# A minibinder against a DUF7079 family protein

The target is a DUF7079 family protein from Xanthomonadales, possibly one domain of it, and the binder has 69 residues. All structures and binding changes here come from computational prediction, with no laboratory measurement.

Target sequence: MDARARMDLWEAFSDFFLDTELDEITFQHAARVVRRSGATRDEAEGVLWNEVFPVLYWNPQSVAGEWAGRPREWLVAHIRPSEGPARKVGPAWIVQEVEGCWEKVLEHLGSHA

Starting binder: MLEEVWREFVRNFLENNGDLSKVPPESVEIIAELIRTGEAAKLIKSDPELAGYYFLFARKILRYVKEQQ

The binder docks mainly through helix 4 and the preceding loop. Its F13, Y53, L56 and K60 lie against target W93, while I44, K45 and Y54 meet target V63. Binder F55 rests among target F17, D19, Y57, N59 and S62. Binder G52 and R59 hydrogen-bond to the target backbone, and K60, R63 and K66 form salt bridges.

Each mutant is built on the incumbent, the best design so far, and compared with it. Changes always refer to binder residues.

## 1. E49->G, A51->S and R63->L

This mutant is predicted to be strongly deleterious, with no reliable binding mode. Loop residues E49 and A51 have little hold on the target, but R63 in helix 4 pairs with target E97. Leucine cannot form that salt bridge, and glycine may also loosen the loop.

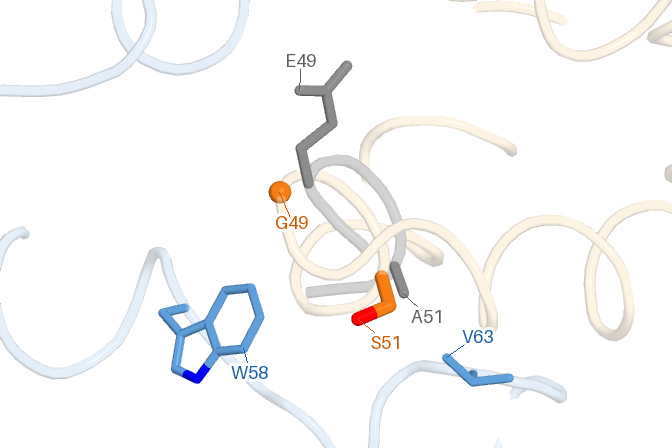
A51->S and E49->G near target W58 and V63, with old side chains gray, new ones orange and target residues blue. Throughout, dashed lines are the polar contacts of just the one model drawn; the text follows the consensus of the predictions, so the two can differ.

## 2. F13->N and L50->E

The pair is predicted to destabilize the complex severely, leaving its geometry uncertain. F13 in helix 1 lies against target W93, which loop residue L50 grazes. Polar replacements plausibly remove the hydrophobic surroundings that suit a tryptophan ring.

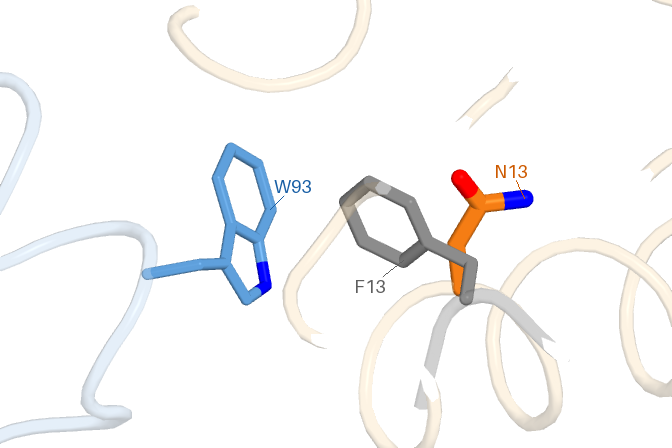
F13->N beside target W93.

## 3. F13->Y and E49->K

A strongly deleterious effect is predicted, and the binder finds no convincing placement. Tyrosine keeps the ring that meets target W93 but adds a hydroxyl, which may be hard to accommodate. The charge reversal at position 49, which has no stable target contact, could also contribute.

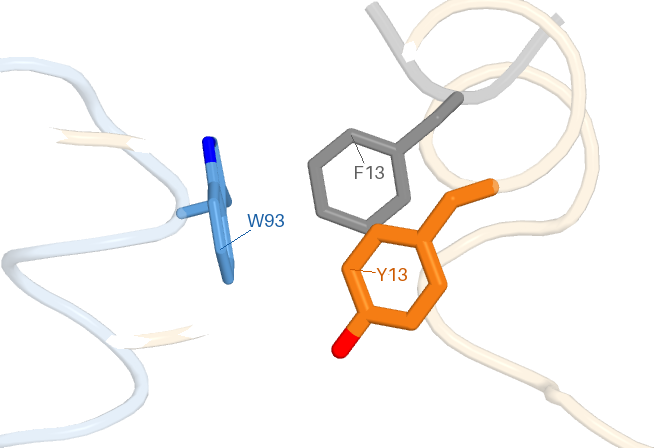
F13->Y beside target W93.

## 4. G52->T and R59->Y

These changes are predicted to destabilize the complex greatly, and no dependable pose emerges. Loop residue G52 bonds backbone to backbone with target N59, an arrangement that a branched side chain could distort. R59 in helix 4 donates hydrogen bonds to the backbone of target F16 and L18, a pattern tyrosine is unlikely to reproduce.

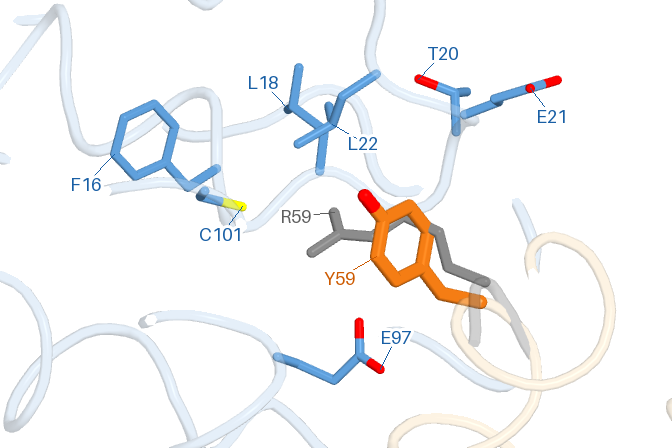
R59->Y, laid onto the earlier design's pose, near target F16, L18 and E97.

## 5. R59->Y and K66->Y

The prediction is again strongly deleterious, with the docking unresolved. G52 is intact this time, but helix 4 gives up both the arginine and the lysine that pairs with target E21. Neutral rings seem poor partners for this acidic region.

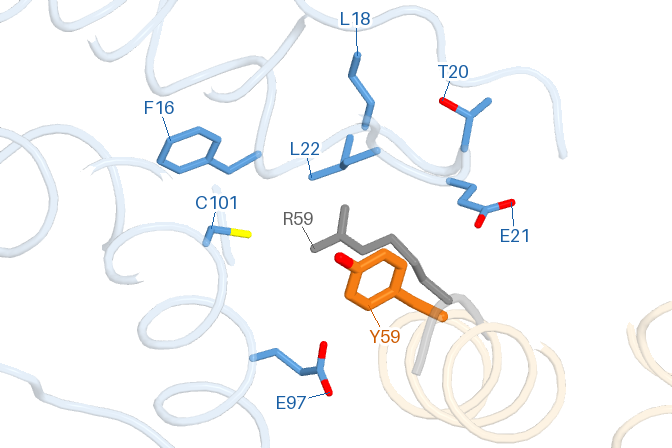
R59->Y, overlaid on the earlier design's pose, with target F16, L18 and E21.

## 6. Y54->Q, F55->K and K60->Y

This helix 4 mutant is predicted to be deleterious. Q54 leaves target V63 for D19 and S62. K55 bonds to the backbone of target D19 but loses the phenylalanine's contacts with F17, Y57, N59 and S62. Y60 still touches target W93 and E97, without the salt bridge.

Elsewhere, binder I44 parts from target V63, and binder L56 from target W93. The new hydrogen bond apparently cannot offset the combined losses.

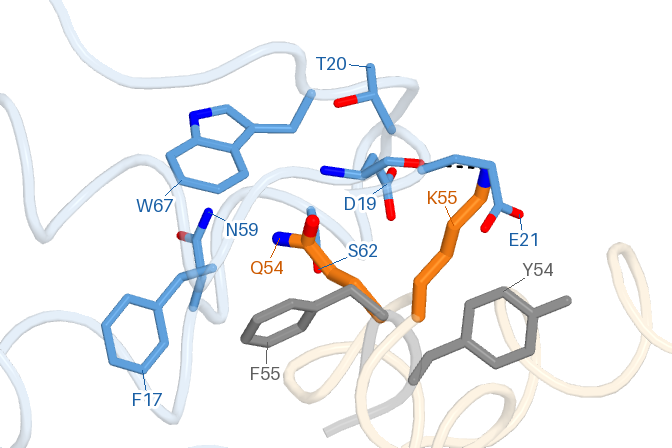
F55->K and Y54->Q among target F17, D19, T20 and S62.

## 7. F13->Y and G18->W

Marked destabilization of the complex is predicted, with no trustworthy pose. Loop residue G18 only brushes target W93. A tryptophan there could crowd the site or restrict the loop, but the recurring tyrosine at position 13 is also a suspect.

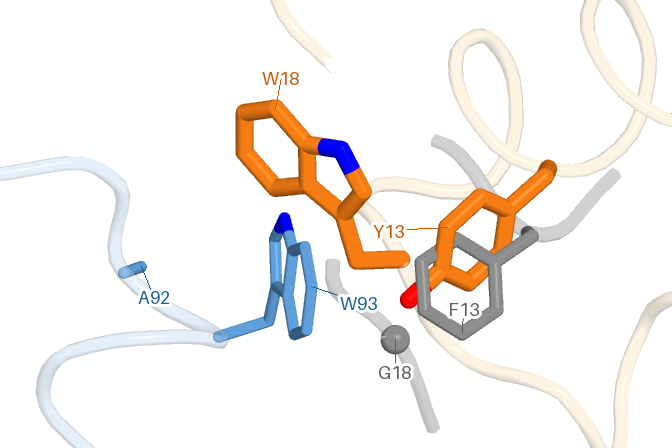
G18->W and F13->Y near target A92 and W93.

## 8. A41->N, F57->L and K66->I

Together these changes are predicted to destabilize the complex. Two marginal contacts become closer: N41 in helix 3 bonds to the backbone of target V63, and L57 in helix 4 settles against target W93. I66, however, loses the salt bridge to target E21 and has no lasting contact. That loss may outweigh the gains.

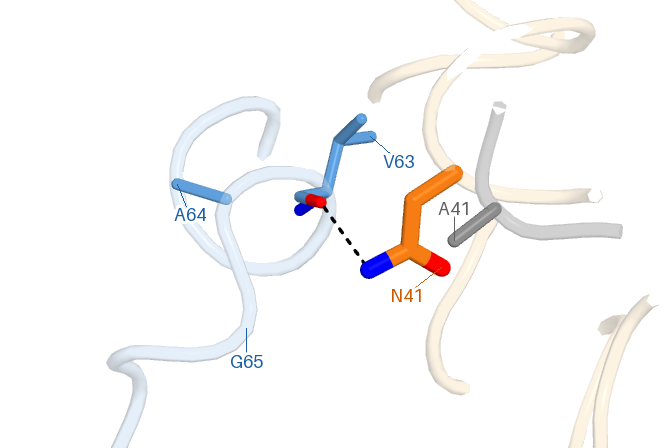
A41->N beside target V63, A64 and G65.

## 9. F55->L, R59->E and K60->R

The mutant is predicted to be highly deleterious and cannot be placed reliably. Arginine preserves the charge at position 60, and leucine keeps position 55 hydrophobic. Glutamate at 59 is the likeliest cause, since it cannot donate hydrogen bonds to target F16 and L18 and brings negative charge toward an acidic surface.

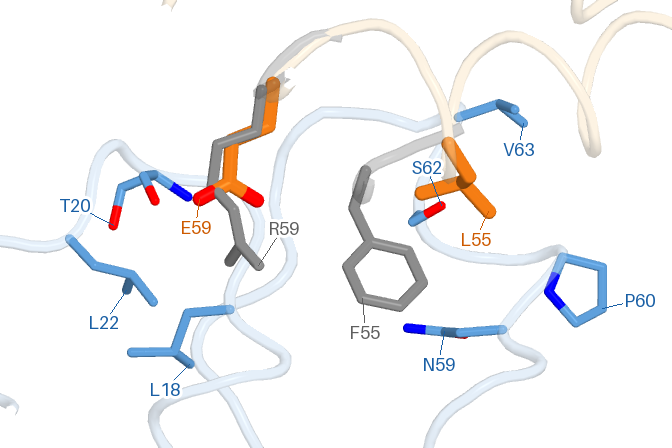
F55->L and R59->E, laid onto the earlier design's pose, near target L18, L22 and S62.

## 10. I44->P, F55->W and F57->N

This combination is predicted to destabilize the complex sharply, leaving no clear binding mode. Proline may disrupt helix 3 where I44 meets target V63. Tryptophan may overfill the space beside target D19 and S62, and asparagine puts a polar group near target W93. Their effects cannot be separated.

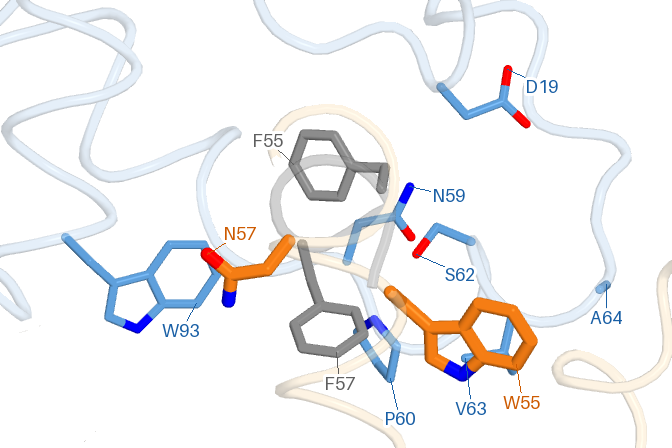
F55->W and F57->N, overlaid on the earlier design's pose, with target D19, S62 and W93.

## 11. F13->Y and Y54->L

A severely deleterious result is predicted, again without a credible pose. Leucine shortens the helix 4 side chain that covers target V63. F13->Y has now fared badly with three different partners, which suggests that its hydroxyl is unwelcome, although it is never tested alone.

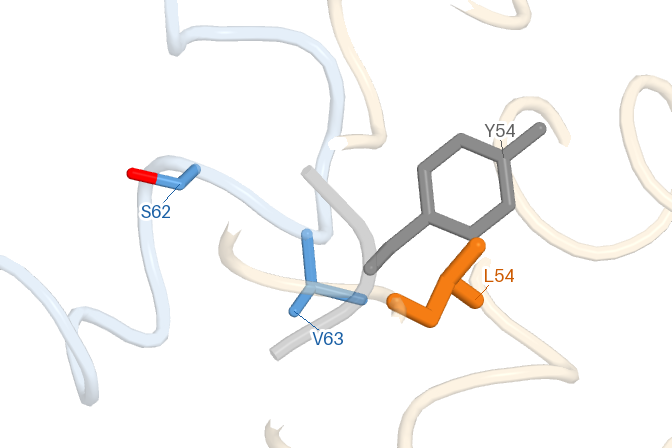
Y54->L beside target S62 and V63.

## 12. G18->D, A41->H and L50->I

These changes are predicted to be strongly deleterious, and the binder's position becomes uncertain. G18 and L50 only skim target W93, as A41 does target V63. Such light contacts do not explain the result, though effects on the binder's own fold are possible.

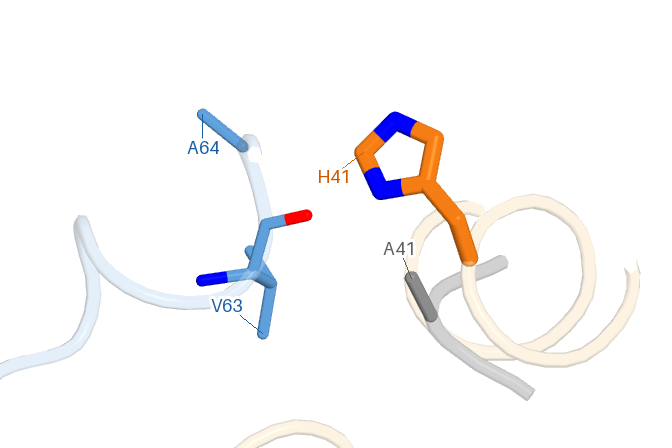
A41->H, laid onto the earlier design's pose, beside target V63 and A64.

## 13. F55->N and F57->M

The pair is predicted to stabilize the complex and becomes the incumbent. N55 keeps contact with target D19 and S62, while flexible M57 lies against target W93, which F57 hardly reaches. Binder K60 loses its salt bridge to target E97, but new backbone hydrogen bonds link binder E49 to target W58, and binder A51 and Y54 to target S62.

A compact polar residue at 55 may let the neighboring backbone settle closer than the larger lysine, leucine or tryptophan would. Neither change can take sole credit.

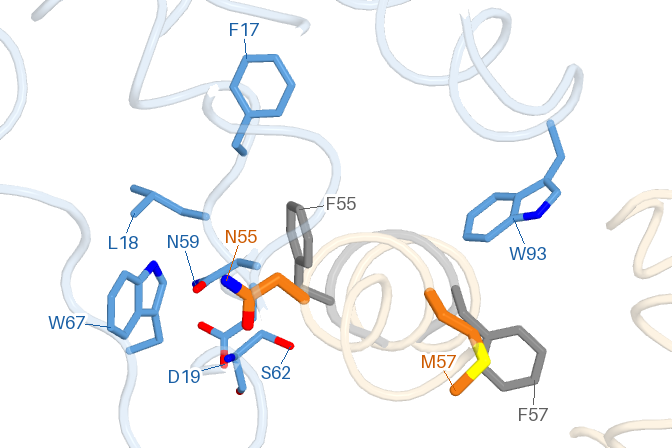
F55->N and F57->M with target D19, S62 and W93.

## 14. E49->I and R59->K

This mutant is predicted to be deleterious. I49 retains the backbone bond to target W58, and K59 still bonds to target F16 and L18. Lysine, however, loses the contacts with target D19 and L22 and the salt bridge to E97 that R59 makes in the incumbent.

Binder K60 regains target E97, but the backbone bonds to target S62 disappear. Arginine's broad, branched tip seems able to serve more partners at once than lysine's single amine.

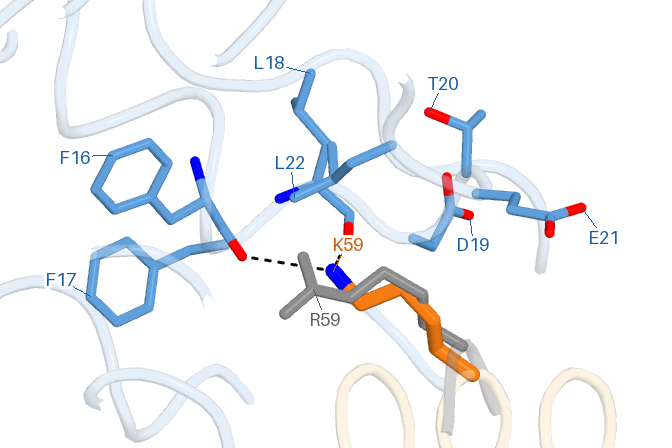
R59->K among target F16, L18, D19 and L22.

## 15. A51->V, Y53->N and K66->R

A beneficial effect is predicted, and all three changes pass into the new incumbent. In the loop, V51 trades a backbone bond to target S62 for contact with target W93. N53 gives up the tyrosine's broad packing on target Y57, W58, P91, W93 and I94, and bonds to the backbone of Y57. R66 preserves the salt bridge with target E21.

Binder P48 and E49 now meet target P60, and binder Y54 shifts from target S62 to A64. The loop appears to reseat, perhaps helped by the smaller residue at 53.

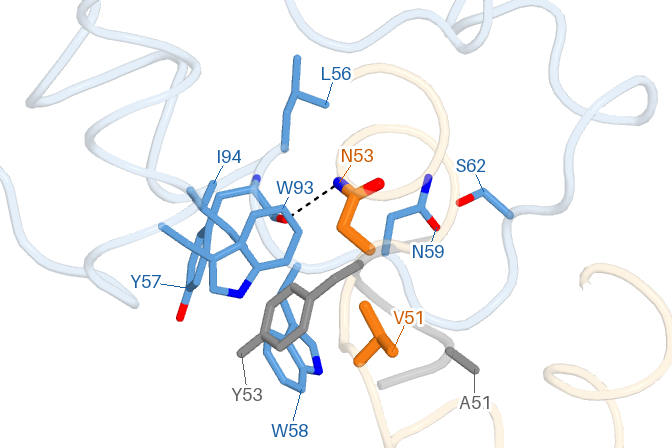
Y53->N and A51->V near target Y57, W58 and W93.

## 16. K45->E and L56->M

The complex is predicted to be destabilized by this pair. E45 in helix 3 still touches target V63 but loses the lysine's salt bridge to target E66, which it may now repel. M56 in helix 4 keeps target F17 and W93 and also reaches I94 and E97.

Binder R59 loses its salt bridge to target E97, and binder Y54 and N55 part from target A64. The wider packing apparently does not compensate.

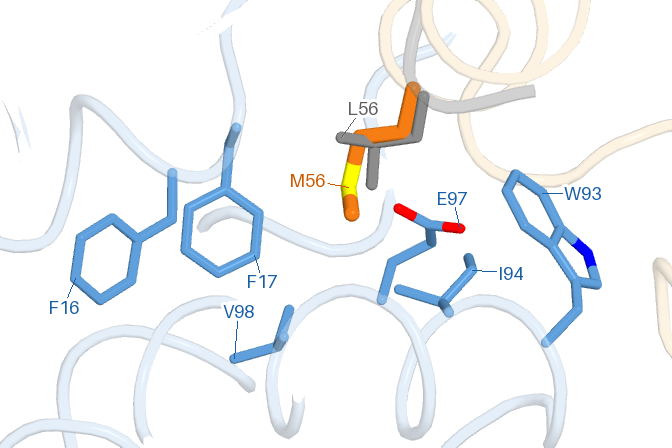
L56->M among target F17, W93, I94 and E97.

## 17. N53->S and L62->K

These changes are predicted to be beneficial and are carried forward. S53 exchanges the bond to target Y57 for contact with target W93. In helix 4, L62 has no persistent partner, whereas K62 bonds to the backbone of target D19 and adds positive charge beside an acidic loop.

Binder A41 and I44 close onto target V63, and binder V51 replaces P48 and E49 against target P60. Either change could drive the gain.

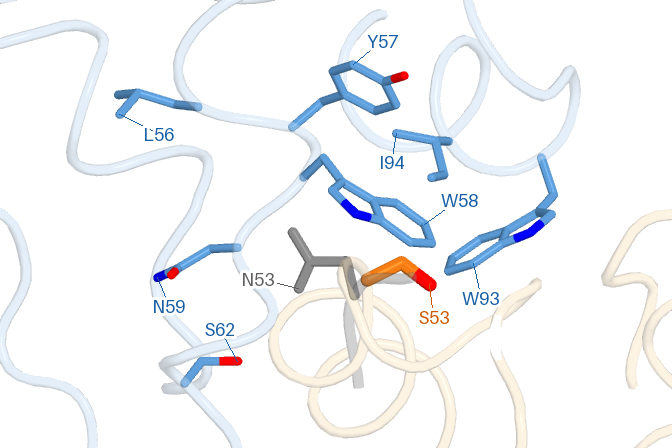
N53->S near target Y57, W58 and W93.

## What this target wants from a binder

Mutant 17 is the best design overall. It carries A51->V, Y53->S, F55->N, F57->M, L62->K and K66->R, has a confidently modelled interface, and is predicted to bind far better than the starting design.

Final binder: MLEEVWREFVRNFLENNGDLSKVPPESVEIIAELIRTGEAAKLIKSDPELVGSYNLMARKIKRYVREQQ

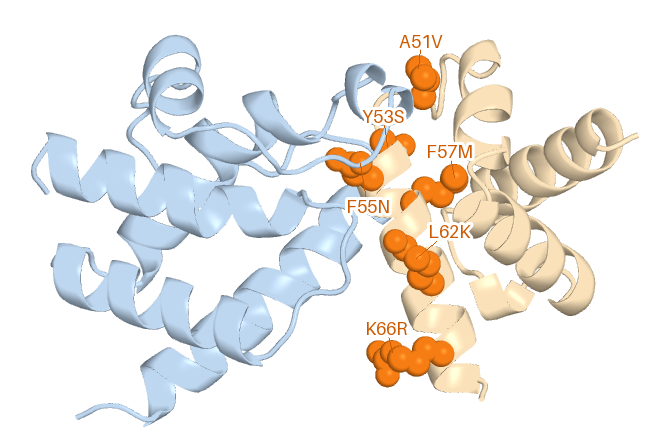
The final complex, with the target pale blue, the binder pale orange and side chains that differ from the start as orange spheres.

The predictions favor a positively charged face on helix 4. Binder R59 bonds to the backbone of target F16 and L18 and joins K60 and R63 in pairing with target E97. Binder K62 engages the backbone of target D19, and R66 pairs with target E21.

They also favor two largely hydrophobic patches: binder F13, L56 and M57 around target W93, and binder A41, I44, V51 and Y54 around target V63, with K45 alongside. Between these, compact residues fare best. Binder G52 bonds to target N59, S53 fits against target W93, and N55 bonds to target S62 and the backbone of F17.

The predictions disfavor replacing R59, even with lysine, removing positive charge at 45, 60, 63 or 66, adding polarity at 13, and placing proline in helix 3. Because every mutant combines changes, these preferences remain inferences.